# Fitting an antibody Fv to a DUF3828 protein from Aliidiomarina

A serine in a short loop, with a glycine on one side and two arginines on the other, marks the centre of this site on a DUF3828 domain-containing protein from Aliidiomarina. All structures and binding effects here are computed predictions, not measurements.

Target: MKLRNTWAAALTVMGALLLTGCWEQKIQEPEAHERAIDYFELLYNERDIEAAAKLATEEHRQLIMRYGSVASVGRYLYNMDFDHVEVNADRQGVTLFNEQANTARVQVSLGGVSGSRRVETIRDVLMVREGGKWYLARILDGPMN

Starting Fv: VH: QVQLQESGAEVMKPGASVKISCKATGYTFTDNSMEWVKQRPGHGLEWIGEIDPDDGETYYNEKFKGKATFTADTSSNTAYMQLSSLTSEDSAVYYCARYIGSDAYWGQGTTLTVSS VL: DIELTQSPATLSVTPGDSVSLSCRASQSISKFLHWYQQKSHESPRLLIKYADKLASGIPSRFSGSGSGTDFTLSINSVETEDFGMYFCQQLWDSPFTFGGGTKLEIK

H: and L: mark the binder's heavy and light chains, each numbered sequentially; target residues have no prefix. Initially, both chains meet that serine, Ser116. The heavy chain also reaches the helical residues Ala71, Arg75 and Tyr76, while the light chain covers strands carrying His84, Glu86 and Arg118.

## Around the Ser116 loop

Round 1 tries H:Y59T + L:S30D + L:D93N. H:Tyr59 rests against Ser116, L:Ser30 hydrogen-bonds to Glu86, and L:Asp93 lies against Arg118. Predicted affinity decreases sharply from the start, and no reliable pose emerges. Losing an aromatic ring and placing a carboxylate beside Glu86 are both plausible causes.

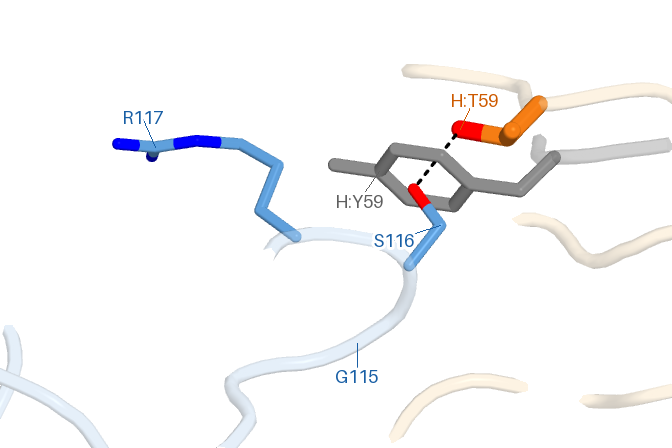
H:Y59T near Gly115, Ser116 and Arg117, with the old side chain gray, the new one orange and the target blue. Only one of the repeated predictions is pictured each time, with dashes for its possible hydrogen bonds; the text counts only contacts that most of the models share.

Round 2, again from the start, combines H:D52R + H:Y59W + L:D93N. It revisits those Ser116 and Arg118 contacts and replaces H:Asp52, which forms a salt bridge with Arg75. The modelled interface improves, making this the best design so far. H:Trp59 covers both Gly115 and Ser116, while L:Asn93 only grazes the target. The broader ring may offset the awkward placement of positive H:Arg52 against Arg75, but no substitution is tested alone.

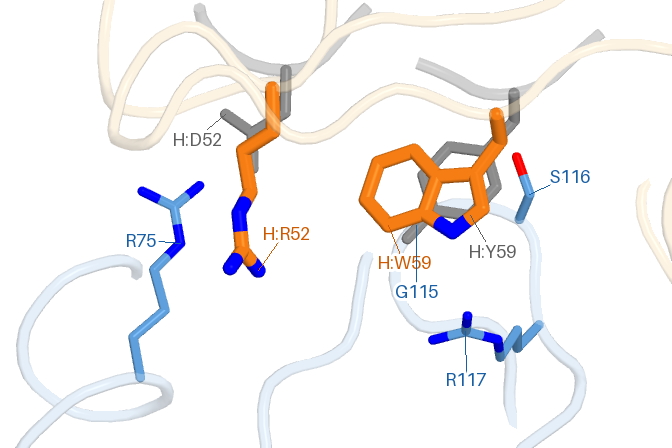
H:Y59W and H:D52R with Arg75, Gly115, Ser116 and Arg117.

Round 3 adds H:S33Y + L:S94D. H:Ser33, in CDR-H1, has no steady contact; L:Ser94, in CDR-L3, hydrogen-bonds to the Ser116 backbone. Predicted affinity increases, and both substitutions carry forward.

H:Tyr33 now lies against Asp83, Ser114 and Gly115 and hydrogen-bonds to Ser114 and Arg117, while L:Asp94 pairs backbone to backbone with Ser116. Nearby, H:Glu50 gains a salt bridge to Arg117, framework H:Trp47 meets Ser116, H:Trp59 moves its contact to Arg117, and the charges of H:Arg52 and Arg75 separate. Tyrosine probably fills unused space, offering both a flat surface and a hydroxyl to this polar loop.

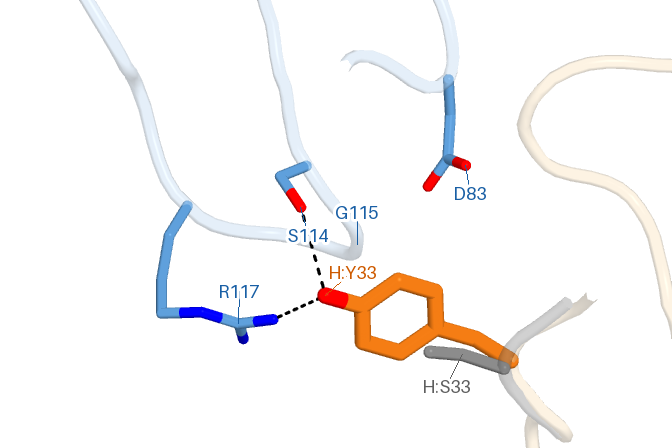
H:S33Y with Asp83, Ser114, Gly115 and Arg117.

## The Arg75 and Arg47 side

Round 4 tests H:D54Y + L:D94R. H:Asp54 makes a salt bridge with Arg75 and a hydrogen bond with Tyr76, and L:Asp94 holds Ser116. The variant is expected to be a much weaker binder than the round 3 design, and cannot be placed with confidence. Removing two acids and adding a positive charge likely suits this arginine-rich surface poorly.

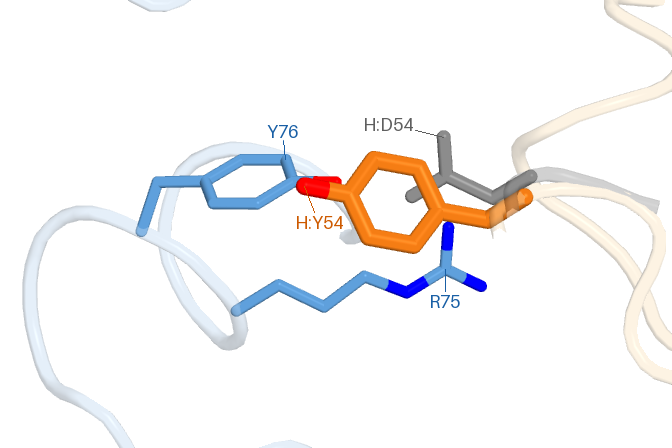
H:D54Y laid onto the earlier pose, beside Arg75 and Tyr76.

Round 5 makes H:W59Y + H:G101L. H:Trp59 leans on Arg117, and H:Gly101, in CDR-H3, just brushes Arg47. The modelled interface deteriorates badly. H:Tyr59 still meets Arg117 and H:Leu101 presses against Arg47, but the pose shifts. Despite new contacts around Ser116, H:Thr30 loses Arg75, H:Asp31 loses Ala71 and H:Tyr33 loses Asp83, while H:Arg52 again approaches Arg75. Leucine's bulk may lever the heavy chain out of position.

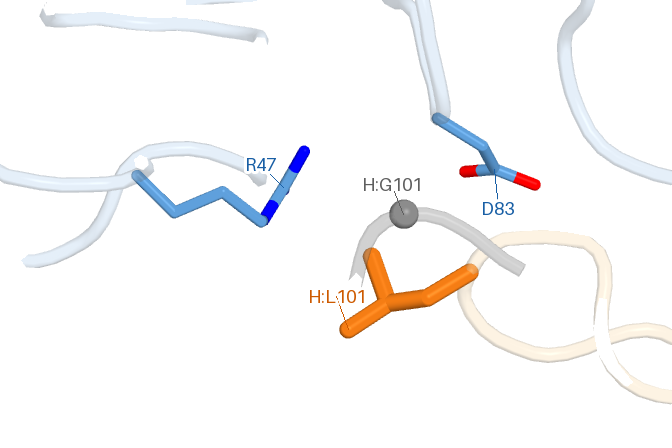
H:G101L with Arg47 and Asp83.

## The strands and the CDR1 loops

Round 6 brings H:Y33Q + L:F32Y + L:N93Q. H:Tyr33 has its network around Ser114, L:Phe32 covers His84, Glu86, Gly112 and Val113, and L:Asn93 by now rests on Arg118. Predicted affinity is far lower. H:Gln33 hardly reaches its partners, L:Gln93 has no lasting contact, and several Ser116 contacts disappear. L:Tyr32 trades Gly112 for Arg118 but otherwise stays engaged, so the missing ring at H:33 is the likelier culprit.

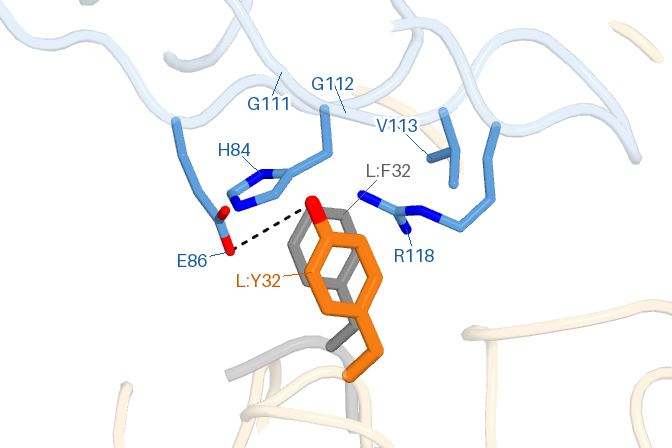
L:F32Y with His84, Glu86, Gly112, Val113 and Arg118.

Round 7 introduces H:D31T + H:G101P + H:S102A. H:Asp31 touches Ala71 and bonds to Arg75 through its backbone, H:Gly101 skims Arg47, and H:Ser102 has no regular partner. By the model, this variant is much less likely to bind. There is no dependable pose to inspect, but proline, like leucine before it, may block a loop shape that glycine permits.

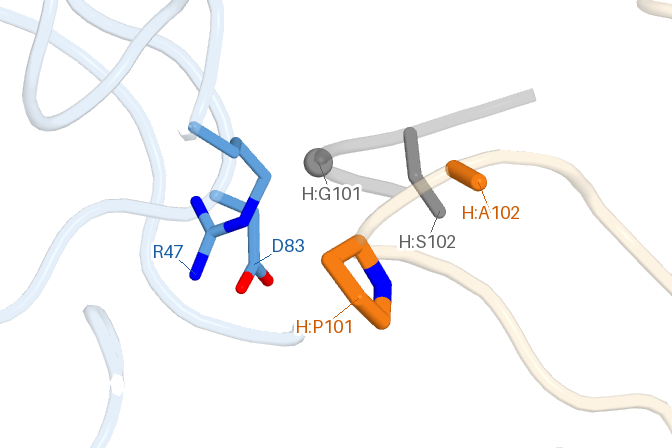
H:G101P and H:S102A with Arg47 and Asp83.

Round 8 pairs H:D31N + H:E50D. H:Asp31 sits at the helix, while H:Glu50 contacts Gly115, hydrogen-bonds to the backbone and side chain of Ser116, and pairs with Arg117. Predicted affinity decreases steeply, leaving the binding geometry uncertain. Aspartate keeps glutamate's charge but is one methylene shorter, perhaps too short for this network. Neutralizing H:Asp31 may also contribute.

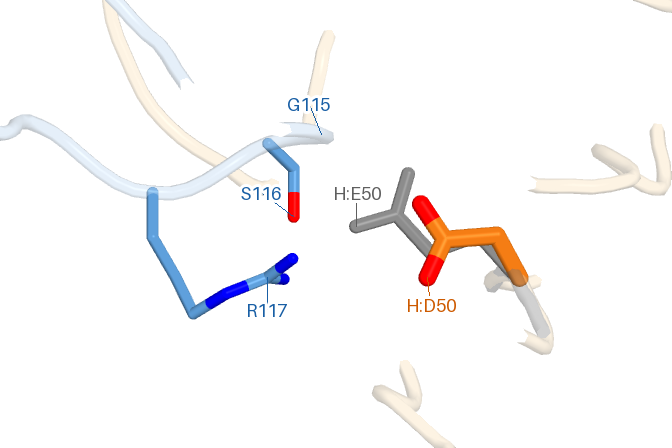
H:E50D laid onto the earlier pose, beside Gly115, Ser116 and Arg117.

Round 9 tries H:D31N + L:S30F, altering the same helix contact and the serine bonded to Glu86. A far weaker binder is expected, with no convincing pose. Phenylalanine has no hydroxyl to offer Glu86, which could explain the result. However, H:D31N is shared with round 8 and might account for both outcomes.

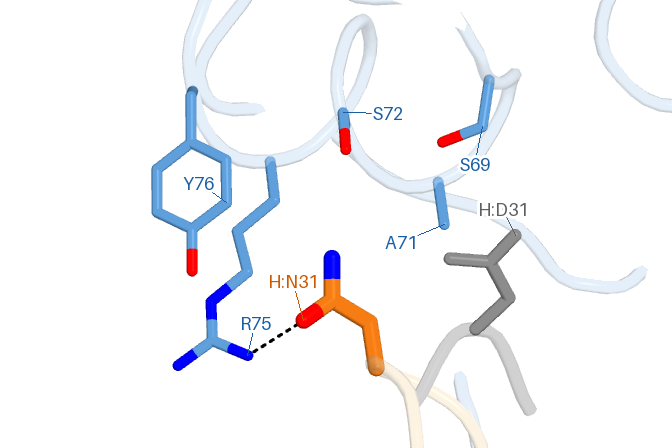
H:D31N with Ser69, Ala71, Ser72, Arg75 and Tyr76.

## CDR-L3 along Ser116 to Arg118

Round 10 applies H:Y33W + L:K31L + L:D94E to the round 3 design, still the best design so far. H:Tyr33 bonds to Ser114 and Arg117, L:Lys31 scarcely meets Glu86, and L:Asp94 adjoins Ser116. The modelled interface deteriorates severely, and no trustworthy arrangement remains. Tryptophan is bulkier and lacks tyrosine's hydroxyl, so an aromatic ring alone may not suffice, although either light-chain change could also be responsible.

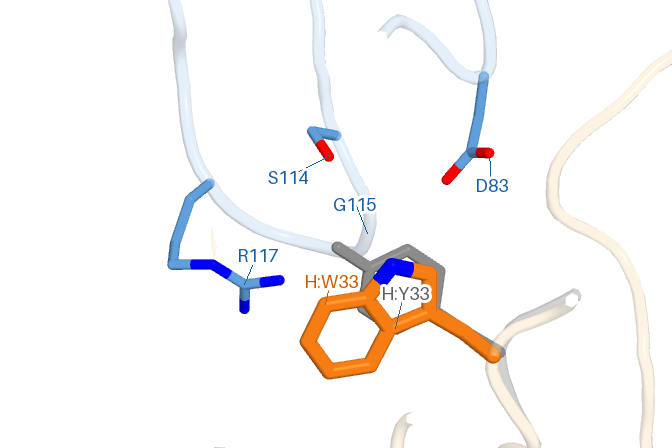
H:Y33W laid onto the earlier pose, beside Asp83, Ser114, Gly115 and Arg117.

Round 11 makes L:N93L + L:D94P, at the neighbours that meet Arg118 and Ser116, respectively. Predicted affinity is much lower, with the pose unresolved. Proline has no backbone NH and restricts the chain's geometry, so it could disrupt the main-chain pairing with Ser116.

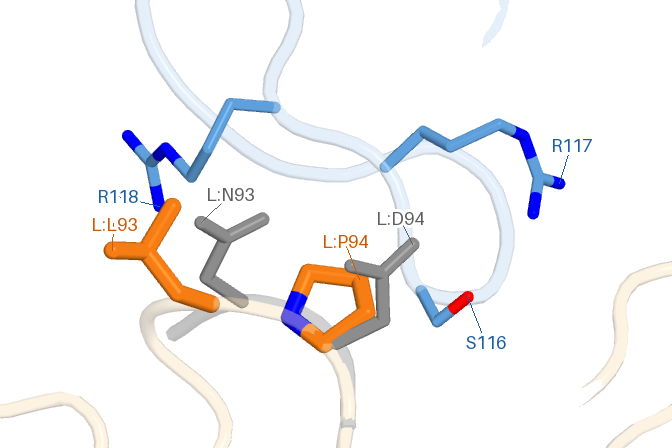
L:N93L and L:D94P laid onto the earlier pose, beside Ser116, Arg117 and Arg118.

Round 12 combines H:T30H + L:D94E. Both old residues hydrogen-bond through their backbones, H:Thr30 to Arg75 and L:Asp94 to Ser116. The model finds binding far less likely and offers no firm placement. Either new residue could make such a bond in principle, but larger side chains may prevent a close approach. L:D94E also appears in round 10, making it a suspect.

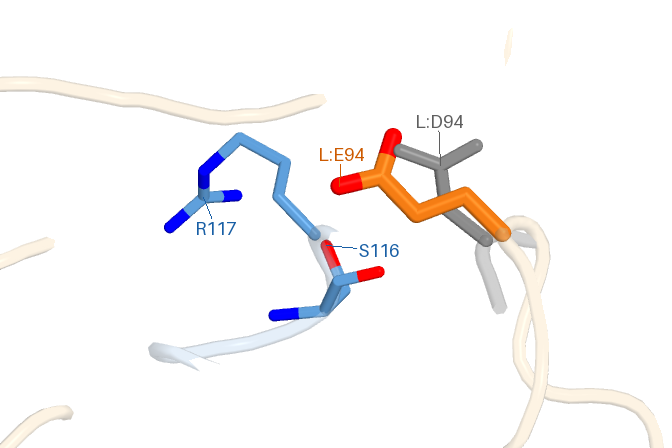
L:D94E laid onto the earlier pose, beside Ser116 and Arg117.

Round 13 tests L:W92Y + L:F96L. L:Trp92 lies against Arg118 and bonds to it through its backbone, while L:Phe96 touches Ser116. Predicted affinity is higher, and this becomes the best design so far. L:Tyr92 and L:Leu96 keep the same interactions, so their contacts do not explain the gain. Smaller side chains may simply fit with less crowding.

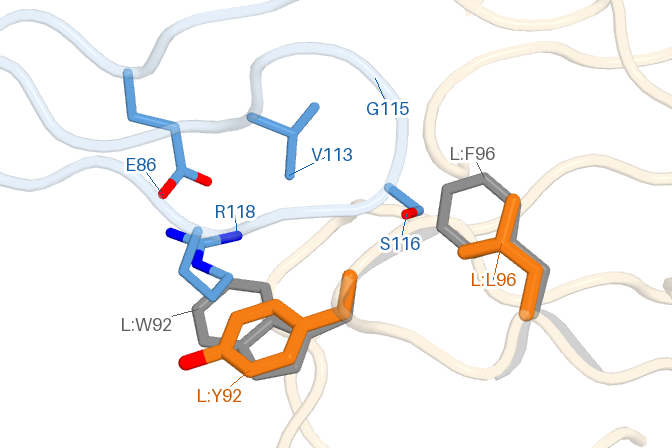
L:W92Y and L:F96L with Glu86, Val113, Gly115, Ser116 and Arg118.

Round 14 applies L:F32T + L:Y92N to that design, replacing the ring over the His84 patch and the ring against Arg118. Predicted affinity decreases greatly, and the complex has no well-supported pose. Small polar side chains probably cannot replace the broad surfaces these aromatics lay across the strands.

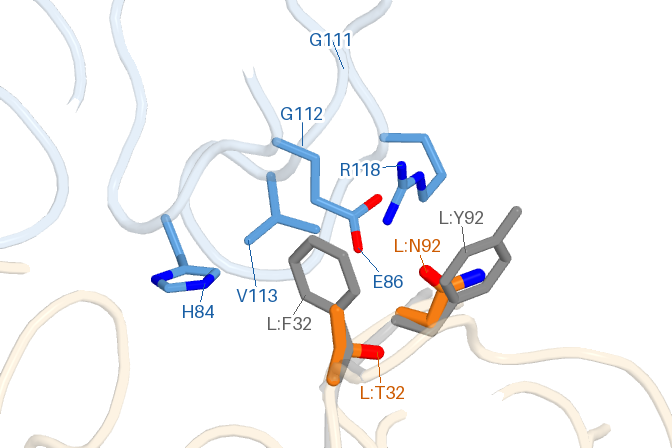
L:F32T and L:Y92N laid onto the earlier pose, beside His84, Glu86, Gly112, Val113 and Arg118.

## The whole interface

The overall best is the round 13 design, which is expected to be a much stronger binder than the start and has a confidently modelled interface. It carries H:S33Y + H:D52R + H:Y59W + L:W92Y + L:D93N + L:S94D + L:F96L.

Final Fv: VH: QVQLQESGAEVMKPGASVKISCKATGYTFTDNYMEWVKQRPGHGLEWIGEIRPDDGETWYNEKFKGKATFTADTSSNTAYMQLSSLTSEDSAVYYCARYIGSDAYWGQGTTLTVSS VL: DIELTQSPATLSVTPGDSVSLSCRASQSISKFLHWYQQKSHESPRLLIKYADKLASGIPSRFSGSGSGTDFTLSINSVETEDFGMYFCQQLYNDPLTFGGGTKLEIK

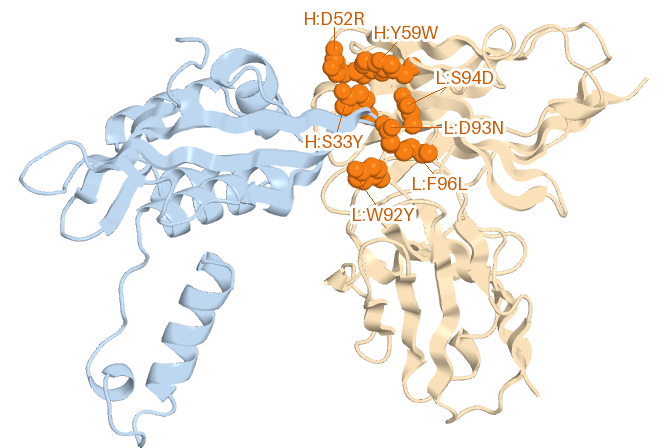
The final complex, with the target pale blue, the binder pale orange and side chains that differ from the start as orange spheres.

The predictions favor enclosing the Ser116 loop with tyrosine at H:33, glutamate at H:50, tryptophan at H:59, leucine at L:96 and a short residue capable of backbone pairing at L:94. At the helix, they favor keeping H:Thr30 and the acids H:Asp31 and H:Asp54. H:Arg52 ends up near Arg75 again and may be merely tolerated. Across the strands, they favor aromatics at L:32 and L:92, with a small hydrogen-bond donor at L:30 for Glu86.

Because the substitutions come in groups, each preference is an inference. With that caution, the predictions argue against bulk or rigidity at H:101, long side chains or proline at L:94, removing or shortening the acids at H:31, H:50 and H:54, and exchanging the interface's rings for small polar groups.